User: Which surface of the target does this minibinder cover?

The target, heat shock protein Hsp15 from Alphaproteobacteria: MAEERQRIDKWLWFARVVKTRPLAQALAESGKVRVNGRKIDAAAQPVRIGDVLTIGIAGRVRILEVAGFAERRGSHPEAIRLYVDRSPTPEPAPEDEES

The starting binder, 94 residues long: SEYEKYLSLLSDDDKNKLLVAMYKIILADDEEGIEKALDKAVNLFRKVMRERGLSYEDVGKAVFYAFIEQVGDEDEEMYKKFIRYLERIRRRIQ

A model of the two together, with the target as the first chain:
């Protein structure tokens, strides 16, 4: 049984990590993505189940573990099946931070 | 409509390439990265203008409307940067 891989630009688009296909390509090519801690620079970079992606976009950091692949950009419920979200939850804007 | 007029001036492939170039400028981390990406975008705009026999106004509006079609105004920061960098490209071409 063949091990599955998918280009990271397609995966980001199908997983709804980015809103547009050109942004997925630009993001992958611009040093904004790490795969298992290593910065990548190619939209064709393959990813595999279990890879941990660190993605910096729009001033946010997302940490997503690849859990599956799709053949199209489907619905939101279909997209969230493609990863396990390990991102830090954005803190609700705490009015006062307590130490 | 004006929107559809300008979108139809470019192939989907050209629109994609130009959008990728614009996003690379927006995503750059520092001034050196911005300048390199901007230079590449200017070269690509010139190439498309030459190949299609179009003015910067035609290509720039087509790219802008392609961006709006995909994103609208959902990301205000990206929208502002997109407009700013289209203007910087225009100044270098003209």
């Amino acid at each position: 049984m063949a091990e599955e891989r998918q280009r990271i630009d397609k995966w980001l688009w199908f997983a709804r990590v980015v809103k547009t296909r050109p942004l997925a390509q630009a993001l992958a090519e611009s040093g904004k993505v790490r795969v298992n801690g290593r910065k990548i620079d190619a939209a064709a970079q393959p990813v595999r189940i279990g890879d941990v992606l660190t993605i910096g976009i729009a001033g946010r950091v997302r940490i997503l573990e690849v859990a599956g692949f799709a053949e199209r950009r489907g619905s939101h419920p279909e997209a969230i099946r493609l990863y396990v979200d390990r991102s830090p939850t954005p803190e609700p804007a705490p009015e006062d931070e307590e130490s | 409509s004006e929107y559809e007029k300008y979108l139809s001036l470019l192939s989907d492939d050209d629109k994609n390439k130009l959008l990728v170039a614009m996003y690379k400028i927006i995503l750059a981390d520092d001034e050196e990265g911005i300048e390199k990406a901007l230079d590449k975008a200017v070269n690509l705009f010139r190439k498309v203008m030459r190949e299609r026999g179009l003015s910067y106004e035609d290509v720039g509006k087509a790219v802008f409307y392609a961006f709006i079609e995909q994103v609208g105004d959902e990301d205000e920061e990206m929208y502002k940067k997109f407009i700013r960098y289209l203007e910087r490209i225009r100044r270098r071409i003209q």

Advisor: It covers the target helix that includes Pro22, Leu23, Gln25 and Ala26, and the loops at either end. Binder helix 2 lies against this surface through Leu19, Val20, Tyr23, Lys24 and Leu27. Salt bridges join binder Lys24 to target Glu29 and binder Asp29 to target Lys32. All structures and verdicts here come from computation, with no affinity measured. Each mutant is compared with the reference, meaning the best design so far.

User: Binder Tyr23 to Phe: keep or toss, binding-wise?

Advisor: Either; predicted binding is about the same, so the reference keeps Tyr. Without its hydroxyl, the ring still rests on target Pro22 and Leu23, though it leaves Ala26. The hydroxyl seems dispensable here.

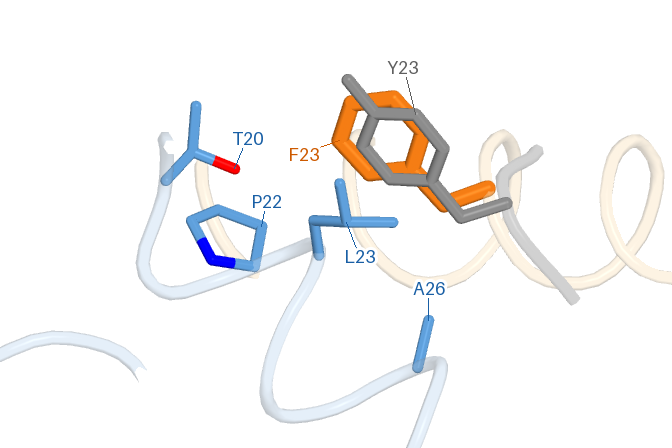
Binder Tyr23 to Phe, with the old side chain gray, the new one orange, and target Thr20, Pro22, Leu23 and Ala26 blue. Throughout, dashed lines are the polar contacts of just the one model drawn; a bond that most other predictions lack is treated as absent in the text.

User: Do binder Asn16 to Tyr, Tyr23 to Leu and Gln70 to His together reduce the hold on the target?

Advisor: Yes, the predicted hold is greatly reduced. In the reference, Asn16 grazes target Pro22 and Gln25, Tyr23 covers Pro22, Leu23 and Ala26, and Gln70, on helix 4, meets Thr20. The mutant cannot be placed reliably. Losing the ring at 23 may matter, but any of the mutations could be responsible.

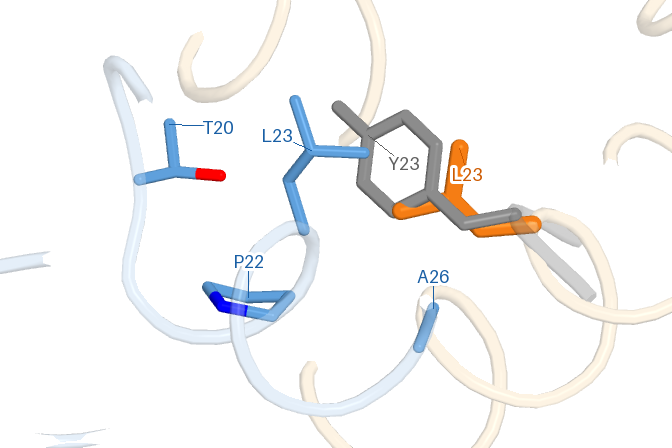
Binder Tyr23 to Leu beside target Thr20, Pro22, Leu23 and Ala26.

User: Tell me whether binder Leu19 to Phe leaves binding better or worse than the reference.

Advisor: Worse, as modelled. Leu19 leans against target Pro22, and with Phe the binding arrangement becomes uncertain. A rigid aromatic ring may need more room than this spot offers.

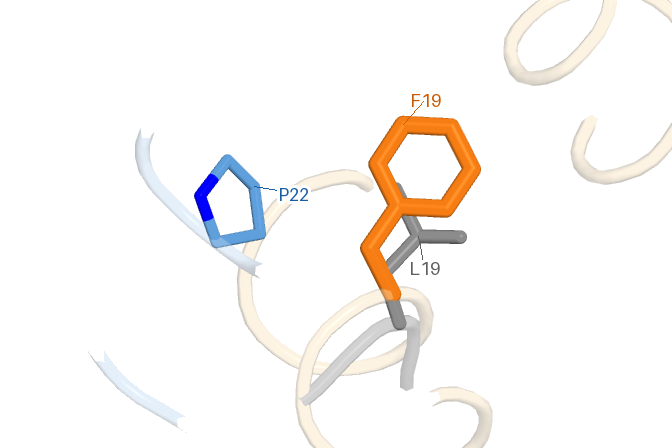
Binder Leu19 to Phe next to target Pro22.

User: How does binder Leu27 to His look for binding?

Advisor: Very poor; predicted binding deteriorates sharply. The binder's leucine sits against target Ala26, Leu27 and Ser30, with a backbone hydrogen bond to Lys32. No dependable complex emerges with histidine, whose flat, polar ring probably suits this largely nonpolar patch badly.

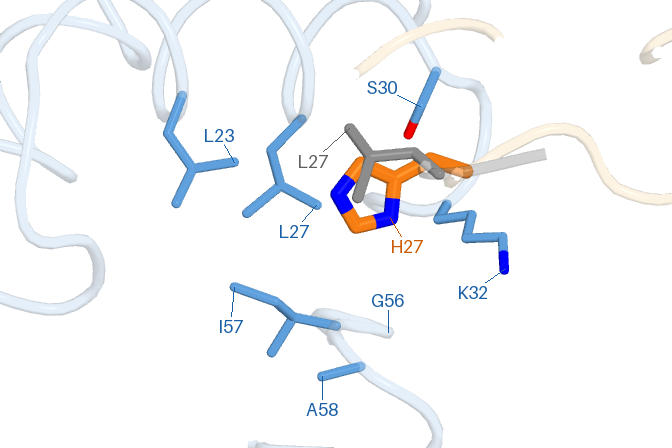
Binder Leu27 to His among target Leu23, Leu27, Ser30, Lys32 and Ile57.

User: Keep or toss binder Val20 to Leu?

Advisor: Toss; computed binding is far worse. Val20 nestles against target Pro22, Gln25 and Ala26, whereas the mutant has no clear placement. Both side chains are hydrophobic, so leucine's longer reach and different branching are the likely trouble.

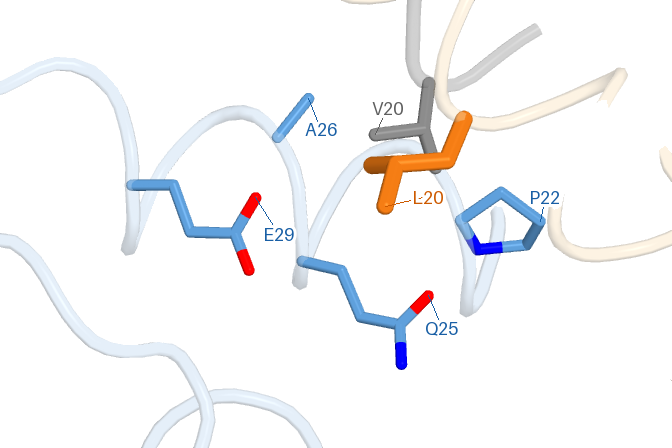
Binder Val20 to Leu facing target Pro22, Gln25, Ala26 and Glu29.

User: Does pairing binder Leu19 to Ser with Arg84 to Lys loosen the hold?

Advisor: No, the predicted hold becomes firmer, and both mutations enter the reference. Ser19 still touches target Pro22, while position 84, on helix 5, has no lasting target contact before or after. In this new reference, binder Asn16 hydrogen-bonds to target Gln25, and binder Tyr23 to target Thr20. A smaller residue at 19 may let the helix settle better, though neither mutation is tested alone.

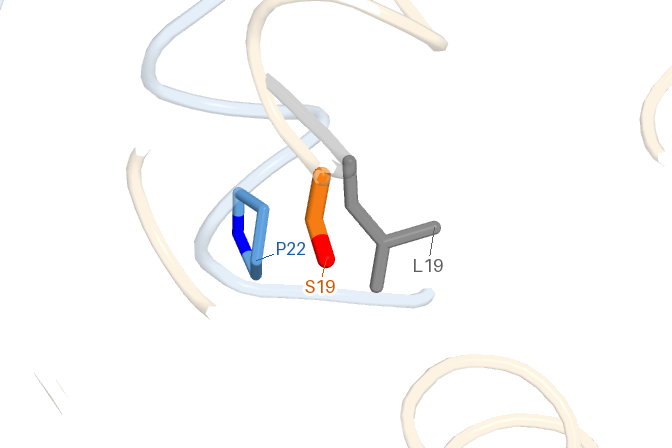
Binder Leu19 to Ser next to target Pro22.

User: Is binding better or worse with binder Asp75 to Asn?

Advisor: Far worse, by prediction. Asp75 sits in a loop and forms a salt bridge with target Lys19; with Asn, the binder's position is unresolved. Asparagine has nearly the same shape but no charge, which points to the negative charge as the useful feature.

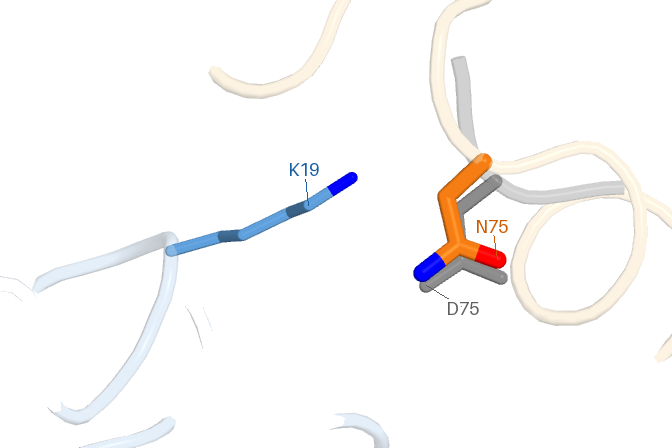
Binder Asp75 to Asn near target Lys19.

User: How does binder Asn16 to Pro look?

Advisor: Poor, with a large drop in expected binding. Asn16 hydrogen-bonds to target Gln25, and the mutant yields no trustworthy arrangement. Proline's side chain cannot make that bond, and its lack of a backbone NH may also disturb helix 2.

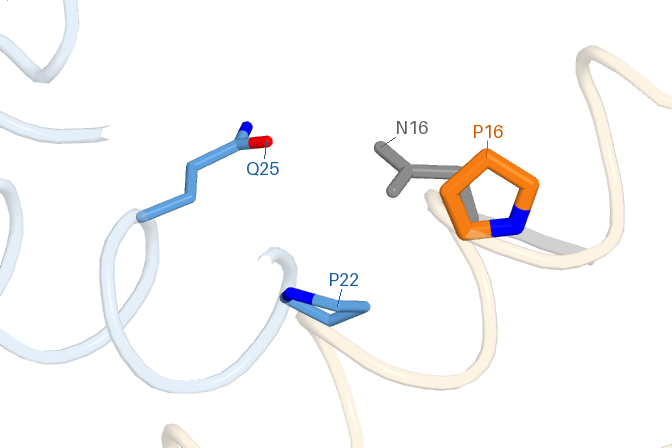
Binder Asn16 to Pro beside target Pro22 and Gln25.

User: Binder Val20 to Tyr, Asp29 to Tyr and Gln70 to Leu: keep or toss?

Advisor: Toss; modelled binding worsens greatly. In the reference, Val20 fits against the target helix, Asp29 pairs with target Lys32, and Gln70 touches target Thr20 and Pro22. The mutant's contacts cannot be read reliably. Crowding at 20 and lost charge at 29 are both plausible causes, but their shares are unknown.

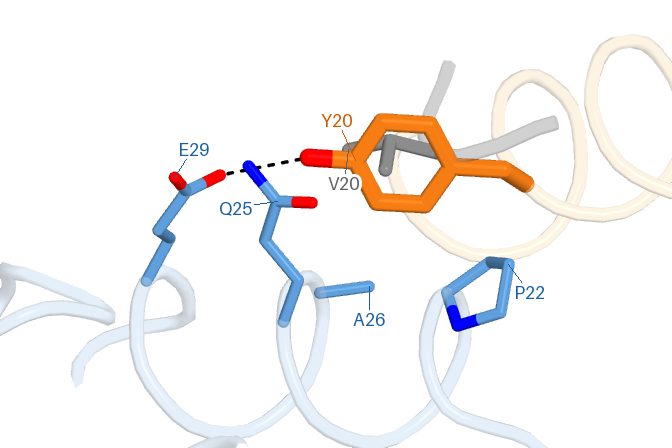
Binder Val20 to Tyr facing target Pro22, Gln25, Ala26 and Glu29.

User: Do binder Asn16 to Gly and Leu27 to Ser weaken the grip?

Advisor: Yes, the predicted grip is much weaker, and no convincing complex forms. Glycine has no side chain to bond with target Gln25, and serine is probably too small and polar to replace leucine, which in this reference lies against target Leu23, Ala26 and Leu27. Either loss could contribute.

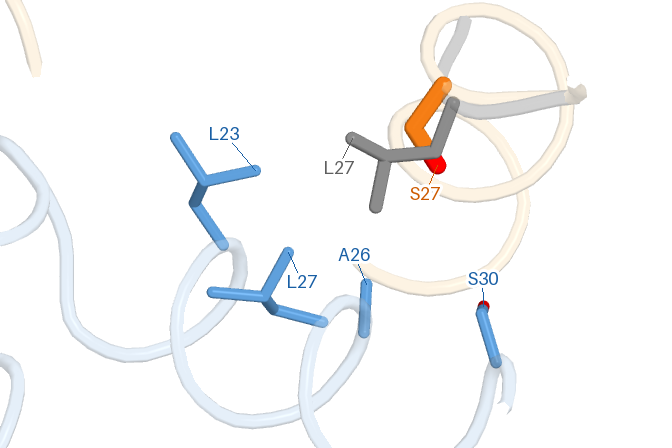
Binder Leu27 to Ser, superimposed on the earlier design's pose, with target Leu23, Ala26, Leu27 and Ser30.

User: Tell me whether binder Asp29 to Gly makes binding better or worse.

Advisor: Much worse, as computed. This loop aspartate pairs with target Lys32, and without it the binder has no well-defined seat. Losing the salt bridge is the simplest explanation, although glycine may also make the loop too flexible.

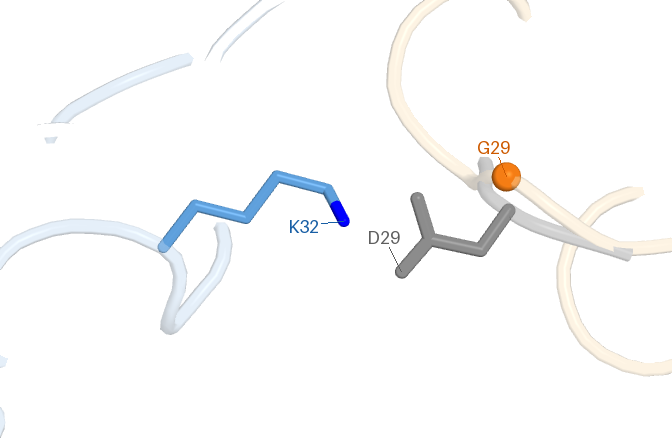
Binder Asp29 to Gly near target Lys32.

User: How do binder Tyr23 to Lys and Leu27 to Asp look together?

Advisor: Very poor; predicted binding falls steeply. Tyr23 hydrogen-bonds to target Thr20 and covers Pro22 and Leu23, while binder Leu27 covers the adjoining nonpolar surface. The mutant's placement is uncertain, but burying charges here would probably cost them their contact with water for little return.

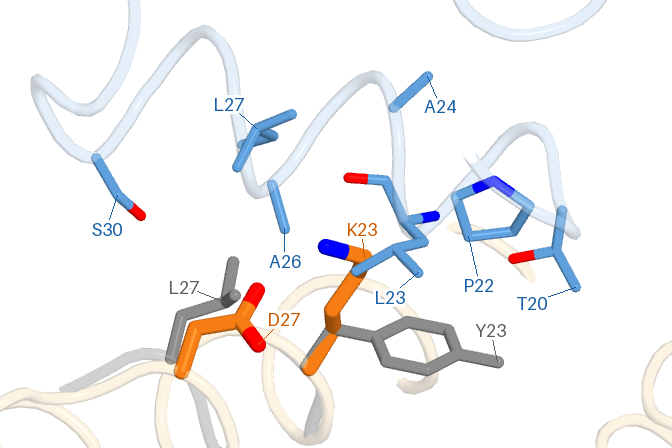
Binder Leu27 to Asp and Tyr23 to Lys, overlaid on the earlier design's pose, with target Thr20, Pro22, Leu23, Ala26 and Leu27.

User: Binder Asn16 to His: keep or toss?

Advisor: Keep; predicted binding improves, and this mutant becomes the reference. Histidine preserves the hydrogen bond to target Gln25 and also lies against Arg21 and Pro22. Its ring seems to supply extra contact surface while retaining the polar chemistry that asparagine offers.

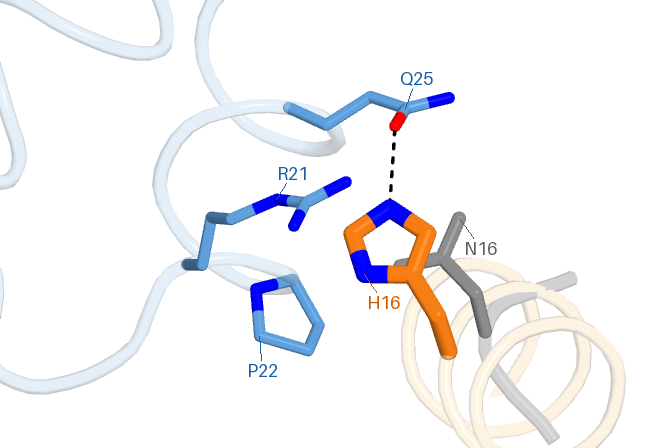
Binder Asn16 to His beside target Arg21, Pro22 and Gln25.

User: Does combining binder Val20 to Leu, Tyr23 to Phe and Gln70 to Ser reduce the hold?

Advisor: Yes, the modelled hold is reduced. Leu20 retains target Gln25 and Ala26 but loses Pro22. Phe23 stays on target Pro22 and Leu23 without the hydrogen bond to Thr20, which binder Ser70 still touches. Binder Lys24 also comes away from target Ala26. Leu20 is a suspect, given its earlier result alone, but the other mutations may contribute.

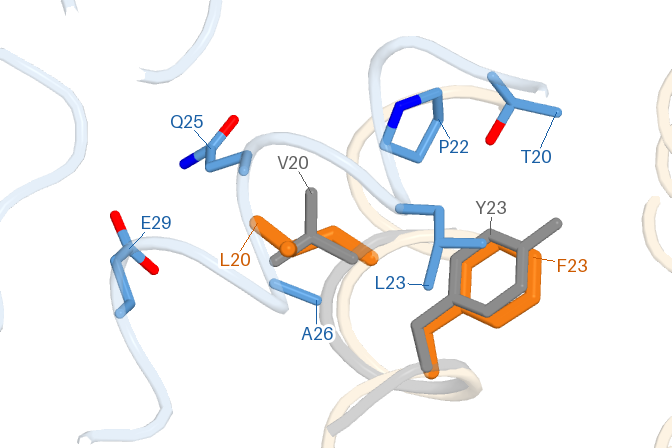
Binder Tyr23 to Phe and Val20 to Leu against target Thr20, Pro22, Leu23, Gln25 and Ala26.

User: Do binder Lys5 to Arg, Met22 to Ile and Phe67 to Met leave binding better or worse?

Advisor: Better, by prediction, and all three pass into the reference. They sit on helices 1, 2 and 4, respectively, and none engages the target consistently before or after. The contacts do not explain the gain, and no single mutation can take the credit.

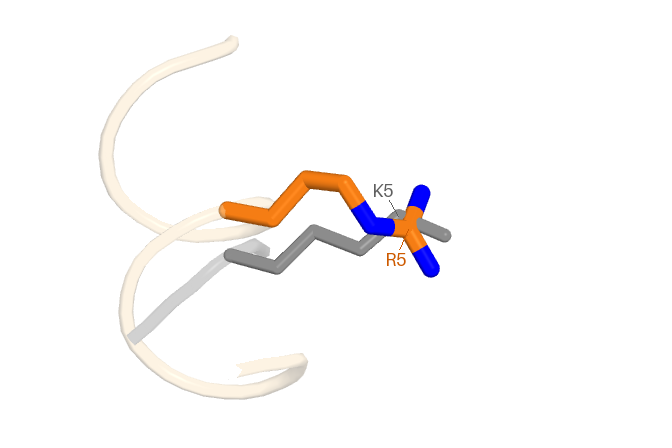
Binder Lys5 to Arg, with no target residue near enough to show.

User: How does the mutant with binder Val20 to Asn, Leu27 to Phe and Val71 to Ile look?

Advisor: Poor; expected binding is far weaker, with no reliable bound arrangement. In the reference, binder Val20 and Leu27 both meet target Ala26 and its neighbours, while Val71, on helix 4, only brushes target Thr20. Added polarity at 20 or bulk at 27 could spoil the fit, but the effects are not separated.

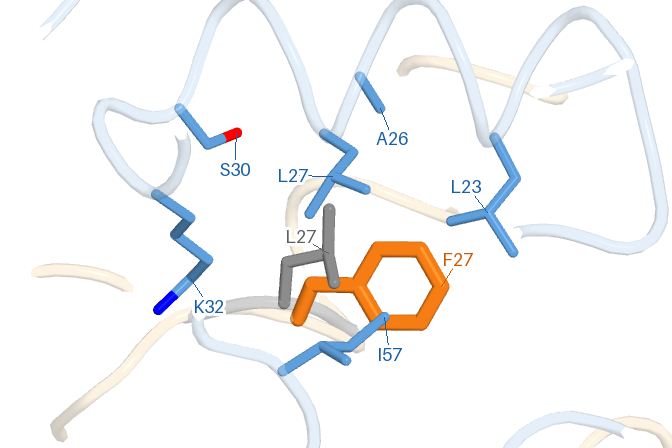
Binder Leu27 to Phe, placed on the earlier design's pose, with target Leu23, Ala26, Leu27, Ser30, Lys32 and Ile57.

User: Keep or toss binder Glu51 to Lys with Ile83 to Ala?

Advisor: Either; computed binding is essentially unaffected, and the reference stays as it is. These positions, on helices 3 and 5, make no persistent target contact in either design, which may be why a charge reversal and a smaller side chain are tolerated.

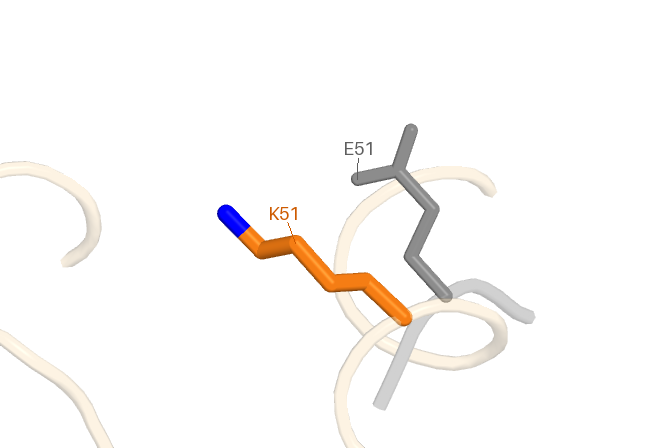
Binder Glu51 to Lys, with no target residue close enough to appear.

User: Do binder Leu27 to Ile and Val71 to Leu lessen the hold?

Advisor: Yes, the predicted hold drops greatly. Ile27 keeps target Ala26, Leu27 and the backbone hydrogen bond to Lys32, but gives up Leu23 and leans on Ser30 and Lys32. Leu71 rests against target Lys19 and Thr20, where valine only skims Thr20. Isoleucine's branching may fit the patch less well, or Leu71 may disturb the surroundings of target Lys19; this pair cannot tell those explanations apart.

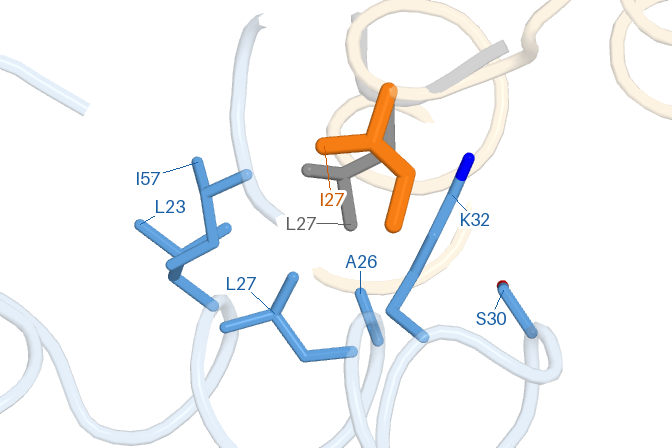
Binder Leu27 to Ile among target Leu23, Ala26, Leu27, Ser30, Lys32 and Ile57.

User: Which design is best overall?

Advisor: The one carrying Lys5 to Arg, Asn16 to His, Leu19 to Ser, Met22 to Ile, Phe67 to Met and Arg84 to Lys. It is predicted to bind far better than the start, with a confidently modelled interface.

Its sequence: SEYERYLSLLSDDDKHKLSVAIYKIILADDEEGIEKALDKAVNLFRKVMRERGLSYEDVGKAVFYAMIEQVGDEDEEMYKKFIKYLERIRRRIQ

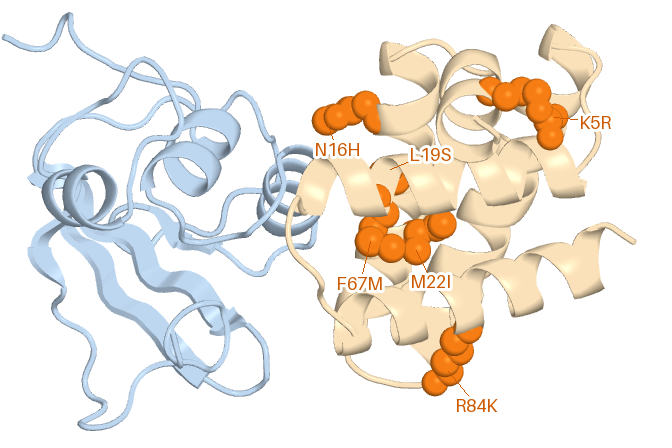
The whole final complex, with the target pale blue, the binder pale orange and side chains that differ from the start as orange spheres.

User: What does this target want from a binder?

Advisor: The predictions favor a helix fitted closely over target Pro22, Leu23 and Ala26. On the binder, that means a compact valine at 20, an aromatic ring at 23 and leucine at 27. Histidine at 16 adds contact while hydrogen-bonding to target Gln25. A small serine appears to suit 19, though it arrives with another mutation, and Gln70 supports the edge at target Thr20.

Around this centre, they favor complementary charges: binder Asp29 for target Lys32 and binder Asp75 for target Lys19. Binder Lys24 also pairs with target Glu29, although no mutant tests it.

They argue against neutralizing either aspartate, adding bulk at 19 or 20, putting proline at 16, or replacing binder Leu27, where every substitute, alone or in combination, comes with much weaker predicted binding.